The target is QCR7, a subunit of ubiquinol cytochrome c reductase from Ectocarpus.

Target sequence: MARVLKKAGDFVLDVAATQYKRSMTRKLNAFGLKFDDLMIEEDPDVAEAVRRLTPEQQLARKRRQFRAFDISLKKTPLPDHIQAVQDPFEPYLQDIIKEVREERLERELLNQR

Starting minibinder: ESEEDELDEGRDQIFSRIRKLMRLVKKIKKSGDGSDESREELADAVFNIRILLIIIAVDDFDDEDEEETEDFEAAAAEVLEELEELLEDD

The two are predicted to dock like this:
Amino acid sequence: MARVLKKAGDFVLDVAATQYKRSMTRKLNAFGLKFDDLMIEEDPDVAEAVRRLTPEQQLARKRRQFRAFDISLKKTPLPDHIQAVQDPFEPYLQDIIKEVREERLERELLNQR
Amino acid sequence: ESEEDELDEGRDQIFSRIRKLMRLVKKIKKSGDGSDESREELADAVFNIRILLIIIAVDDFDDEDEEETEDFEAAAAEVLEELEELLEDD
């Protein structure tokens, strides 16, 4: 179902994707999150990708996630001047996840042969 | 294909993942071998539950038109209360 909906009408999906990104930007900034912070280590590929980050990146990710959890409990979004300096779509993890998954798939294919 | 691999996750699917992790937390607490590995597994499960709750909170933010928002907030609060009770065990 979701795959079919994403492919229906490229023009309609482009407009919807732009509006989705604007809405998600507003939401992520309120919590001080990056989009990649929402990819969680429950997925083993994500867990491996996070392990490949520098210790500084790992700590920063954890601090953002803890702060966001506190915000969600207190329902007090970040002040506007803090939100204005966020970079919510910095892609610090997505490409690493893709690399990890490609490596895992390659290993599985070689093992079958 | 597997329904577990759906790319589009709704709030109900997120709560299903939370409930699965809550069962894992209960299982780890019941087996209680006290090892460093067991404690780390518990900490990971609890942290994953917290992140899933953040995803719901982000989805709920500034969404005045969702009538289901109040129901999911109540369900999230129940998860937090249950989790705290499980972790209070001395």
């Amino acid at each position: 179902m979701a795959r079919v909906l994403k492919k229906a009408g490229d023009f309609v999906l482009d407009v919807a994707a732009t509006q989705y990104k604007r809405s998600m930007t507003r939401k992520l900034n309120a919590f001080g999150l990056k989009f990649d912070d929402l990819m969680i280590e429950e997925d083993p590929d994500v867990a491996e990708a996070v392990r490949r980050l520098t210790p500084e990146q790992q700590l920063a990710r954890k601090r953002r996630q803890f702060r966001a959890f506190d915000i969600s409990l207190k329902k007090t979004p970040l002040p506007d001047h803090i939100q204005a300096v966020q970079d919510p779509f910095e892609p610090y993890l997505q490409d690493i996840i893709k690399e990890v998954r490609e490596e895992r798939l390659e290993r599985e294919l070689l093992n079958q042969r | 294909e597997s329904e577990e691999d759906e790319l589009d996750e709704g709030r109900d699917q997120i709560f299903s993942r939370i409930r699965k992790l809550m069962r894992l937390v209960k299982k780890i607490k019941k087996s209680g071998d006290g090892s460093d590995e067991s404690r780390e597994e518990l900490a990971d499960a609890v942290f994953n539950i917290r992140i899933l709750l953040i995803i719901i909170a982000v989805d709920d933010f500034d969404d005045e038109d969702e009538e289901e928002t109040e129901d999911f907030e109540a369900a999230a609060a129940e998860v937090l209360e249950e989790l705290e009770e499980l972790l209070e065990d001395d």

Every structure and change in binding described here is computed, and none has been measured.

We begin with three replacements in the binder: E to W at position 6, N to K at 48 and D to E at 62. For this mutant, the model expects binding to fall sharply. Originally, E6 has no lasting contact, N48 rests against the target's E42, and D62 forms a salt bridge with the target's R26. The mutant cannot be placed reliably on the target, so we can't single out a cause, and the starting design remains the current lead.

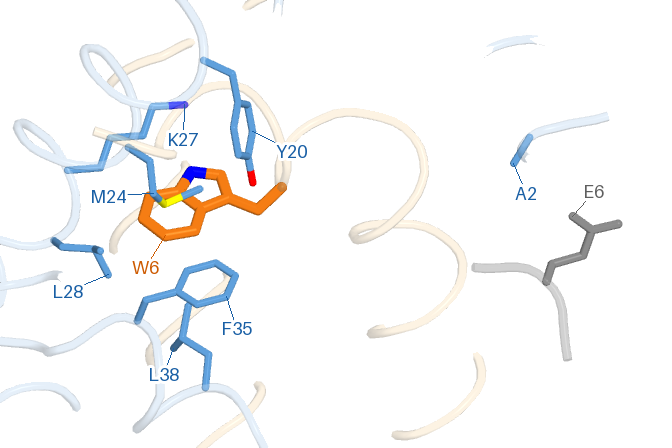
E to W at position 6, overlaid on the earlier pose near the target's Y20, M24 and F35, with the old side chain gray, the new one orange and the target blue. These views use one predicted model apiece and draw its polar contacts as dashes; the discussion ignores those that don't recur across predictions.

After R to I at position 50, in the binder's second helix, predicted affinity is much lower. R50 lies against the target's F69, and with isoleucine no dependable pose emerges. Arginine's long, flexible side chain may cover that ring in a way a short, branched one cannot.

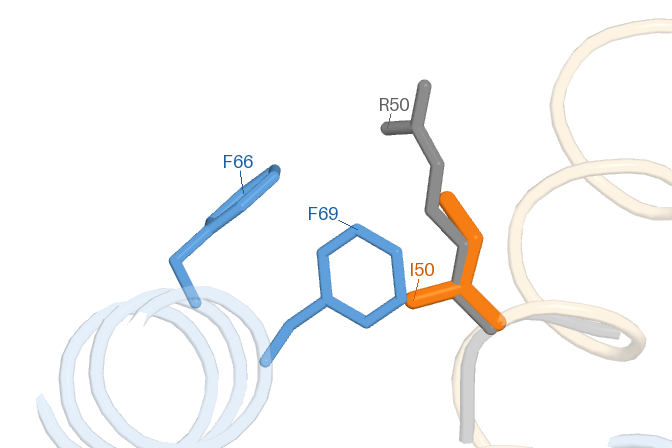
R to I at position 50, overlaid on the earlier pose beside the target's F66 and F69.

Next come D to Y at position 8, R to K at 17 and D to Y at 59, and the modelled complex forms far less readily. D8 has no regular partner, but R17 makes a salt bridge with the target's E42, and D59 a backbone hydrogen bond with its K27. Disturbing either could matter, though the mutant's placement is too uncertain to tell.

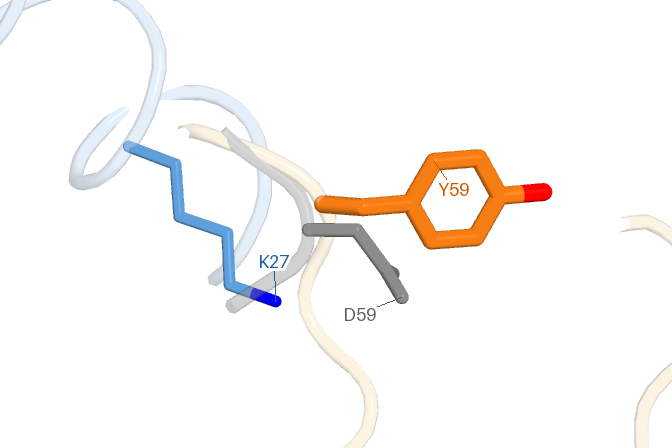
D to Y at position 59, overlaid on the earlier pose beside the target's K27.

The thing to know about I to F at position 55 is that it weakens the predicted interaction. I55, on the second helix, nestles against the target's L38. Phenylalanine yields no trustworthy pose, perhaps because its rigid ring fits that space poorly.

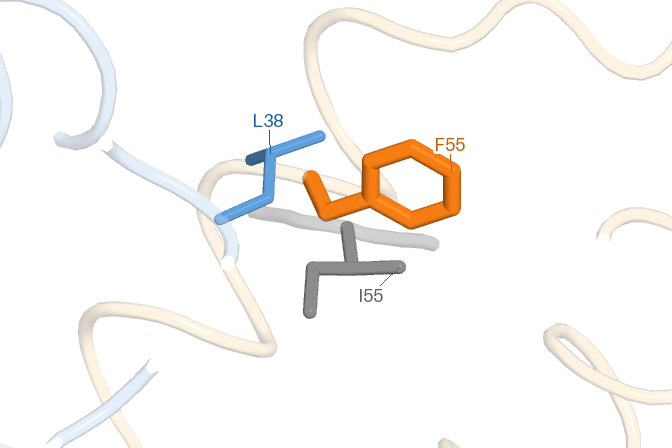
I to F at position 55, overlaid on the earlier pose beside the target's L38.

Introduced into the current lead, E to N at position 6 produces essentially no change in computed binding. Neither side chain keeps hold of the target from this spot on the first helix, so the charge seems dispensable. We keep the starting design.

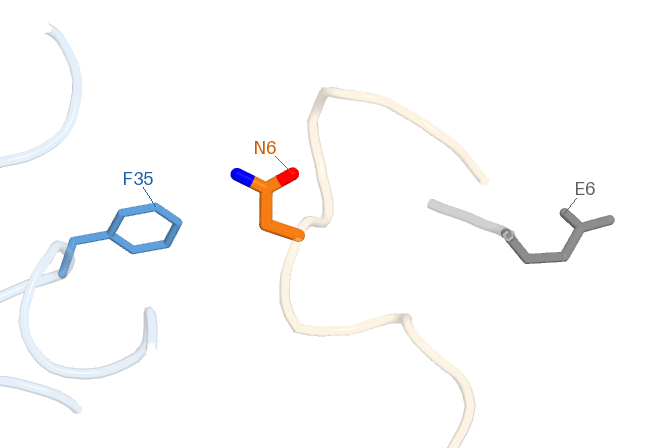
E to N at position 6, with the old binder overlaid on the new pose, and the target's F35.

The binder bearing R to F at position 50 is expected to engage the target much less tightly than the current lead. We might imagine a ring stacking on the target's F69, where the arginine lies, but the model finds no convincing arrangement. With two hydrophobic substitutes faring badly, arginine's charge or flexibility probably matters.

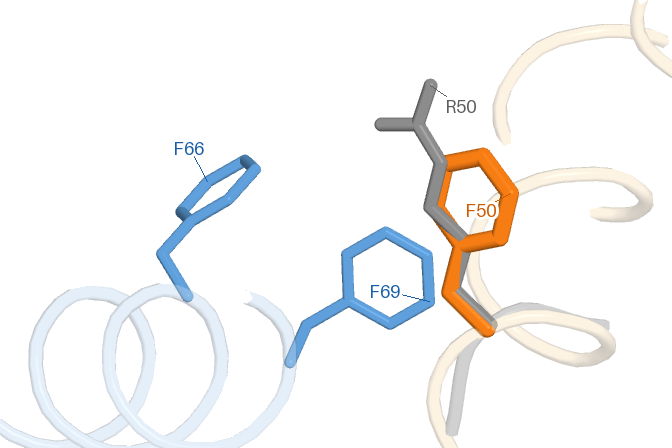
R to F at position 50, overlaid on the earlier pose beside the target's F66 and F69.

For I to Q at position 51, the model expects binding to rise. Glutamine keeps isoleucine's partners, the target's I40 and Q65. Along the same helix, the binder's I54 now reaches Q65 and its I55 reaches I40. A flexible side chain with a polar tip may suit this partly polar patch and let its neighbours settle in. This mutant becomes the current lead.

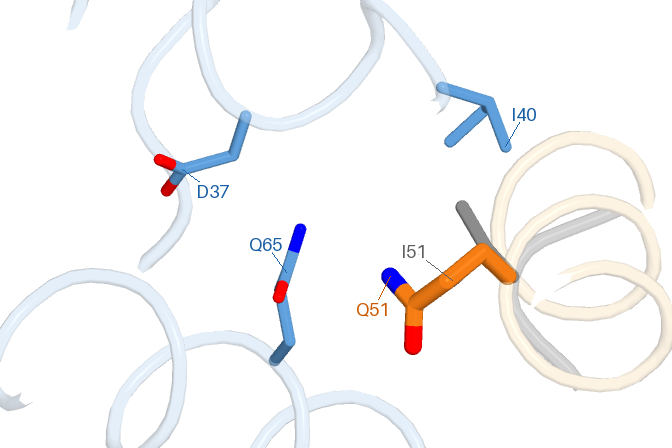
I to Q at position 51, with the target's D37, I40 and Q65.

After A to K at position 76, in the third helix, predicted affinity is higher. Alanine has no lasting contact, whereas lysine is long enough to hydrogen-bond to the backbone of the target's S72, a plausible source of the gain. The binder's D62 also settles against the target's R26, while its I54 and L80 slip from the target's Q65 and F69, respectively. We carry K76 forward with Q51.

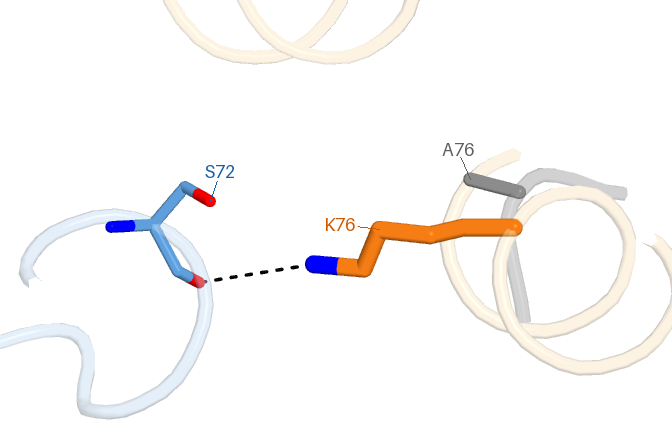
A to K at position 76, with the target's S72.

With E to P at position 1, N to E at 48 and F to Y at 61, the modelled complex forms much less readily. Position 1 stays out of the interface. In the binder's loop, Y61 keeps phenylalanine's contacts with the target's K27, A30 and F31 but loses P77. E48 puts a negative charge beside the target's E42, which is suspicious, though this mutant alone can't separate the effects.

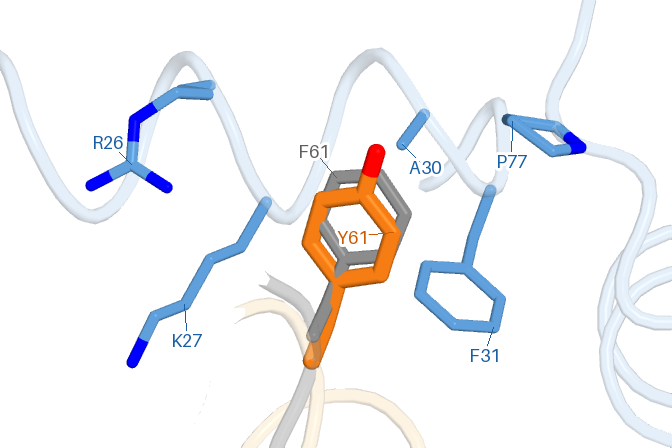
F to Y at position 61, with the target's R26, K27, A30, F31 and P77.

Taken alone, N to E at position 48 greatly weakens the predicted interaction. This second-helix position still touches the target's E42, but a neutral amide has become a like charge, and repulsion is the likely cost. The binder also loses the contact from I55 to the target's L38 and the hydrogen bond from D59 to its K27. This replacement could account for the previous loss by itself.

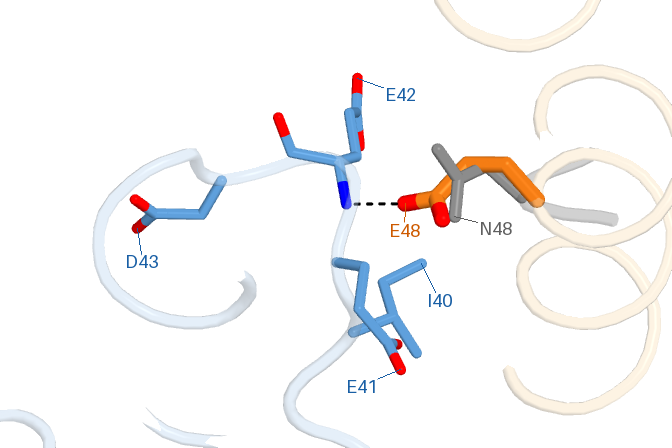
N to E at position 48, with the target's I40, E41, E42 and D43.

Introduced into the current lead together, R to F at position 50, I to W at 55 and V to Y at 58 produce a large loss in computed binding. On the target, F50 touches F66 as well as F69, W55 keeps L38 but gives up I40, and Y58 leaves F31 for K27, L28 and L38. Three added rings may crowd the second helix's binding face, but remember that F50 was already costly alone.

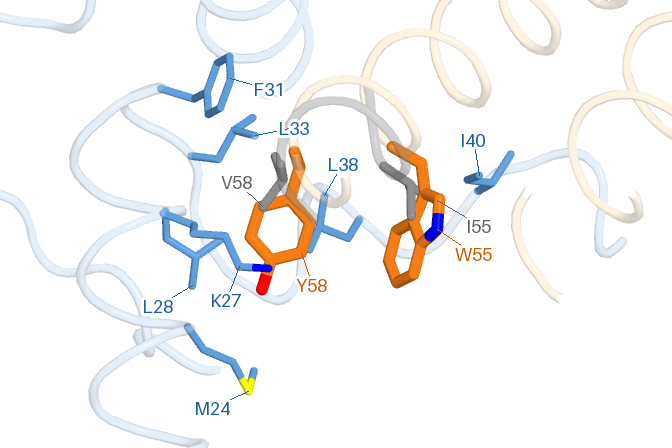
V to Y at position 58 and I to W at 55, with target residues including K27, L28, F31, L38 and I40.

The binder bearing D to E at position 59, E to Q at 73 and L to I at 80 is expected to engage the target less tightly than the current lead. E59 loses the backbone hydrogen bond with the target's K27. On the third helix, neutral Q73 only grazes the target's K75, where glutamate made a salt bridge, and position 80 remains marginal. The binder's K76 also lets go of the target's S72. These polar losses probably contribute, though we can't apportion them.

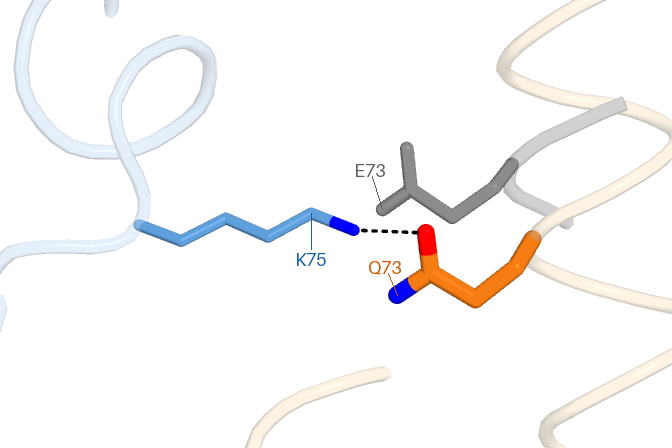
E to Q at position 73, with the target's K75.

For L to Y at position 52, the model expects binding to hold about steady. Tyrosine keeps leucine's contact with the target's I40 and adds a hydrogen bond to its E42, but the binder's F47 leaves the target's K62. The changes may offset each other, and the current lead stays.

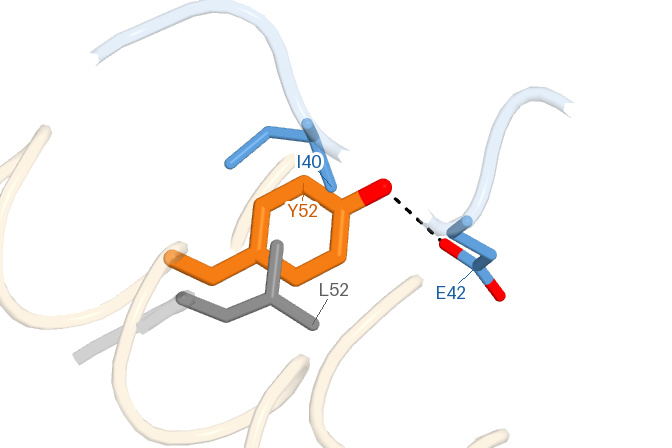
L to Y at position 52, with the target's I40 and E42.

After L to R at position 52, predicted affinity is lower. Arginine also keeps the target's I40 and forms a salt bridge with its E42. However, the binder shifts, its Q51 leaving the target's Q65 and its F47 leaving K62. A new charge pair apparently doesn't pay for disturbing the overall fit.

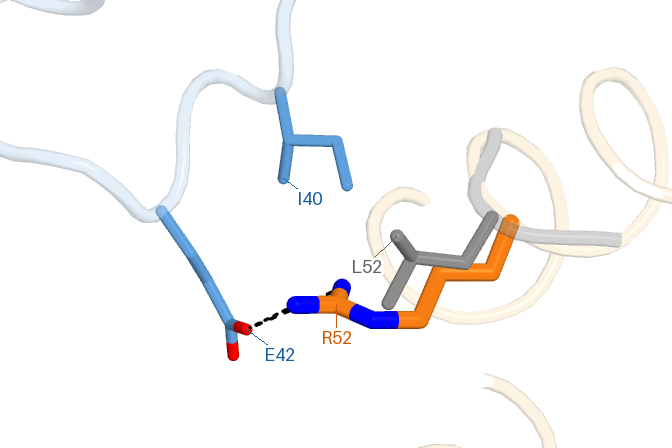
L to R at position 52, with the target's I40 and E42.

With I to L at position 54, F to Y at 61 and D to E at 62, the modelled complex forms more readily. L54, on the second helix, keeps the target's A68 and F69 and extends to its F31 and L33, although the binder's A57 loses F31. Y61 retains the target's K27, A30, F31 and P77, and E62 preserves the salt bridge with its R26. Leucine's wider hydrophobic reach is an appealing explanation, but no mutant isolates it. All three replacements enter the current lead.

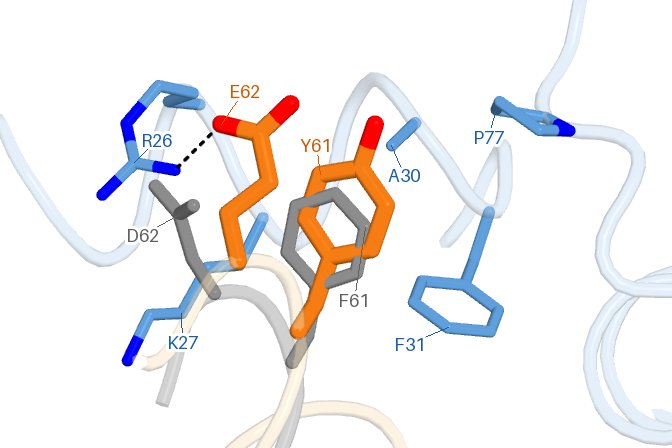
F to Y at position 61 and D to E at 62, with the target's R26, K27, A30, F31 and P77.

Combining L to Y at position 52, I to L at 55 and E to D at 73 greatly weakens the predicted interaction. Y52 again hydrogen-bonds to the target's E42, L55 adds its L38 to I40, and D73 still pairs with its K75. Those contacts don't explain the drop. It may reflect losses elsewhere, as the binder's F47 leaves the target's K62 and Q65, and its R50 leaves F66.

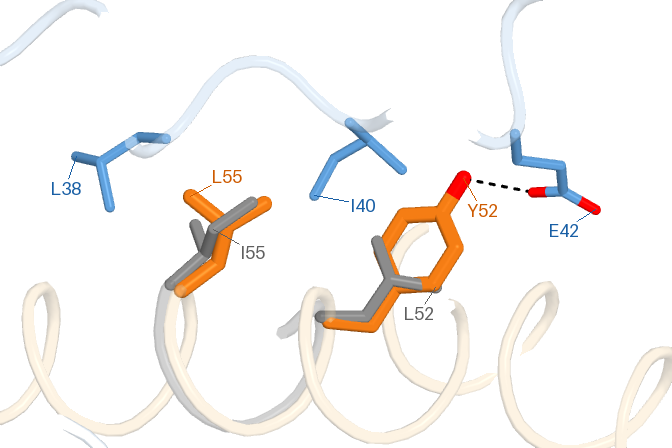
I to L at position 55 and L to Y at 52, with the target's L38, I40 and E42.

The best design overall therefore carries Q51, L54, Y61, E62 and K76. It has a confidently modelled interface and is predicted to bind far better than the start, although the hydrogen bond from K76 is no longer among its steady contacts.

Final minibinder: ESEEDELDEGRDQIFSRIRKLMRLVKKIKKSGDGSDESREELADAVFNIRQLLLIIAVDDYEDEDEEETEDFEAAKAEVLEELEELLEDD

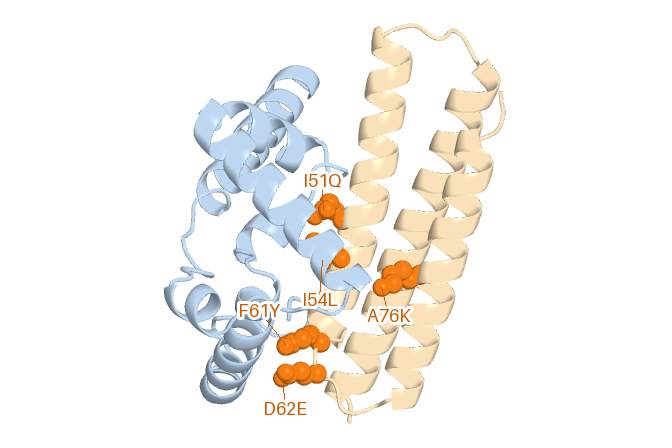
The final complex, with the target pale blue, the binder pale orange and side chains that differ from the start as orange spheres.

So what does this target want? The predictions favor a second helix that covers its hydrophobic surface with well-fitted side chains: phenylalanine at 47 against the target's K62, Q65 and F66, arginine at 50 over F66 and F69, and glutamine at 51 between I40 and Q65. Medium or small aliphatic residues at binder positions 52, 54, 55 and 58 cover the target's I40, F31, L33, A68 and F69, and an aromatic loop residue at 61 lies against its F31 and P77.

Around that core, the favored design pairs the binder's R17, E62 and E73 with the target's E42, R26 and K75, respectively, and keeps D59 beside the target's K27. Lysine is preferred to alanine at binder position 76. The predictions argue against a negative charge at 48, isoleucine or phenylalanine at 50, arginine at 52 and a bulky ring at 55, and they suggest judging any new contact by what it displaces.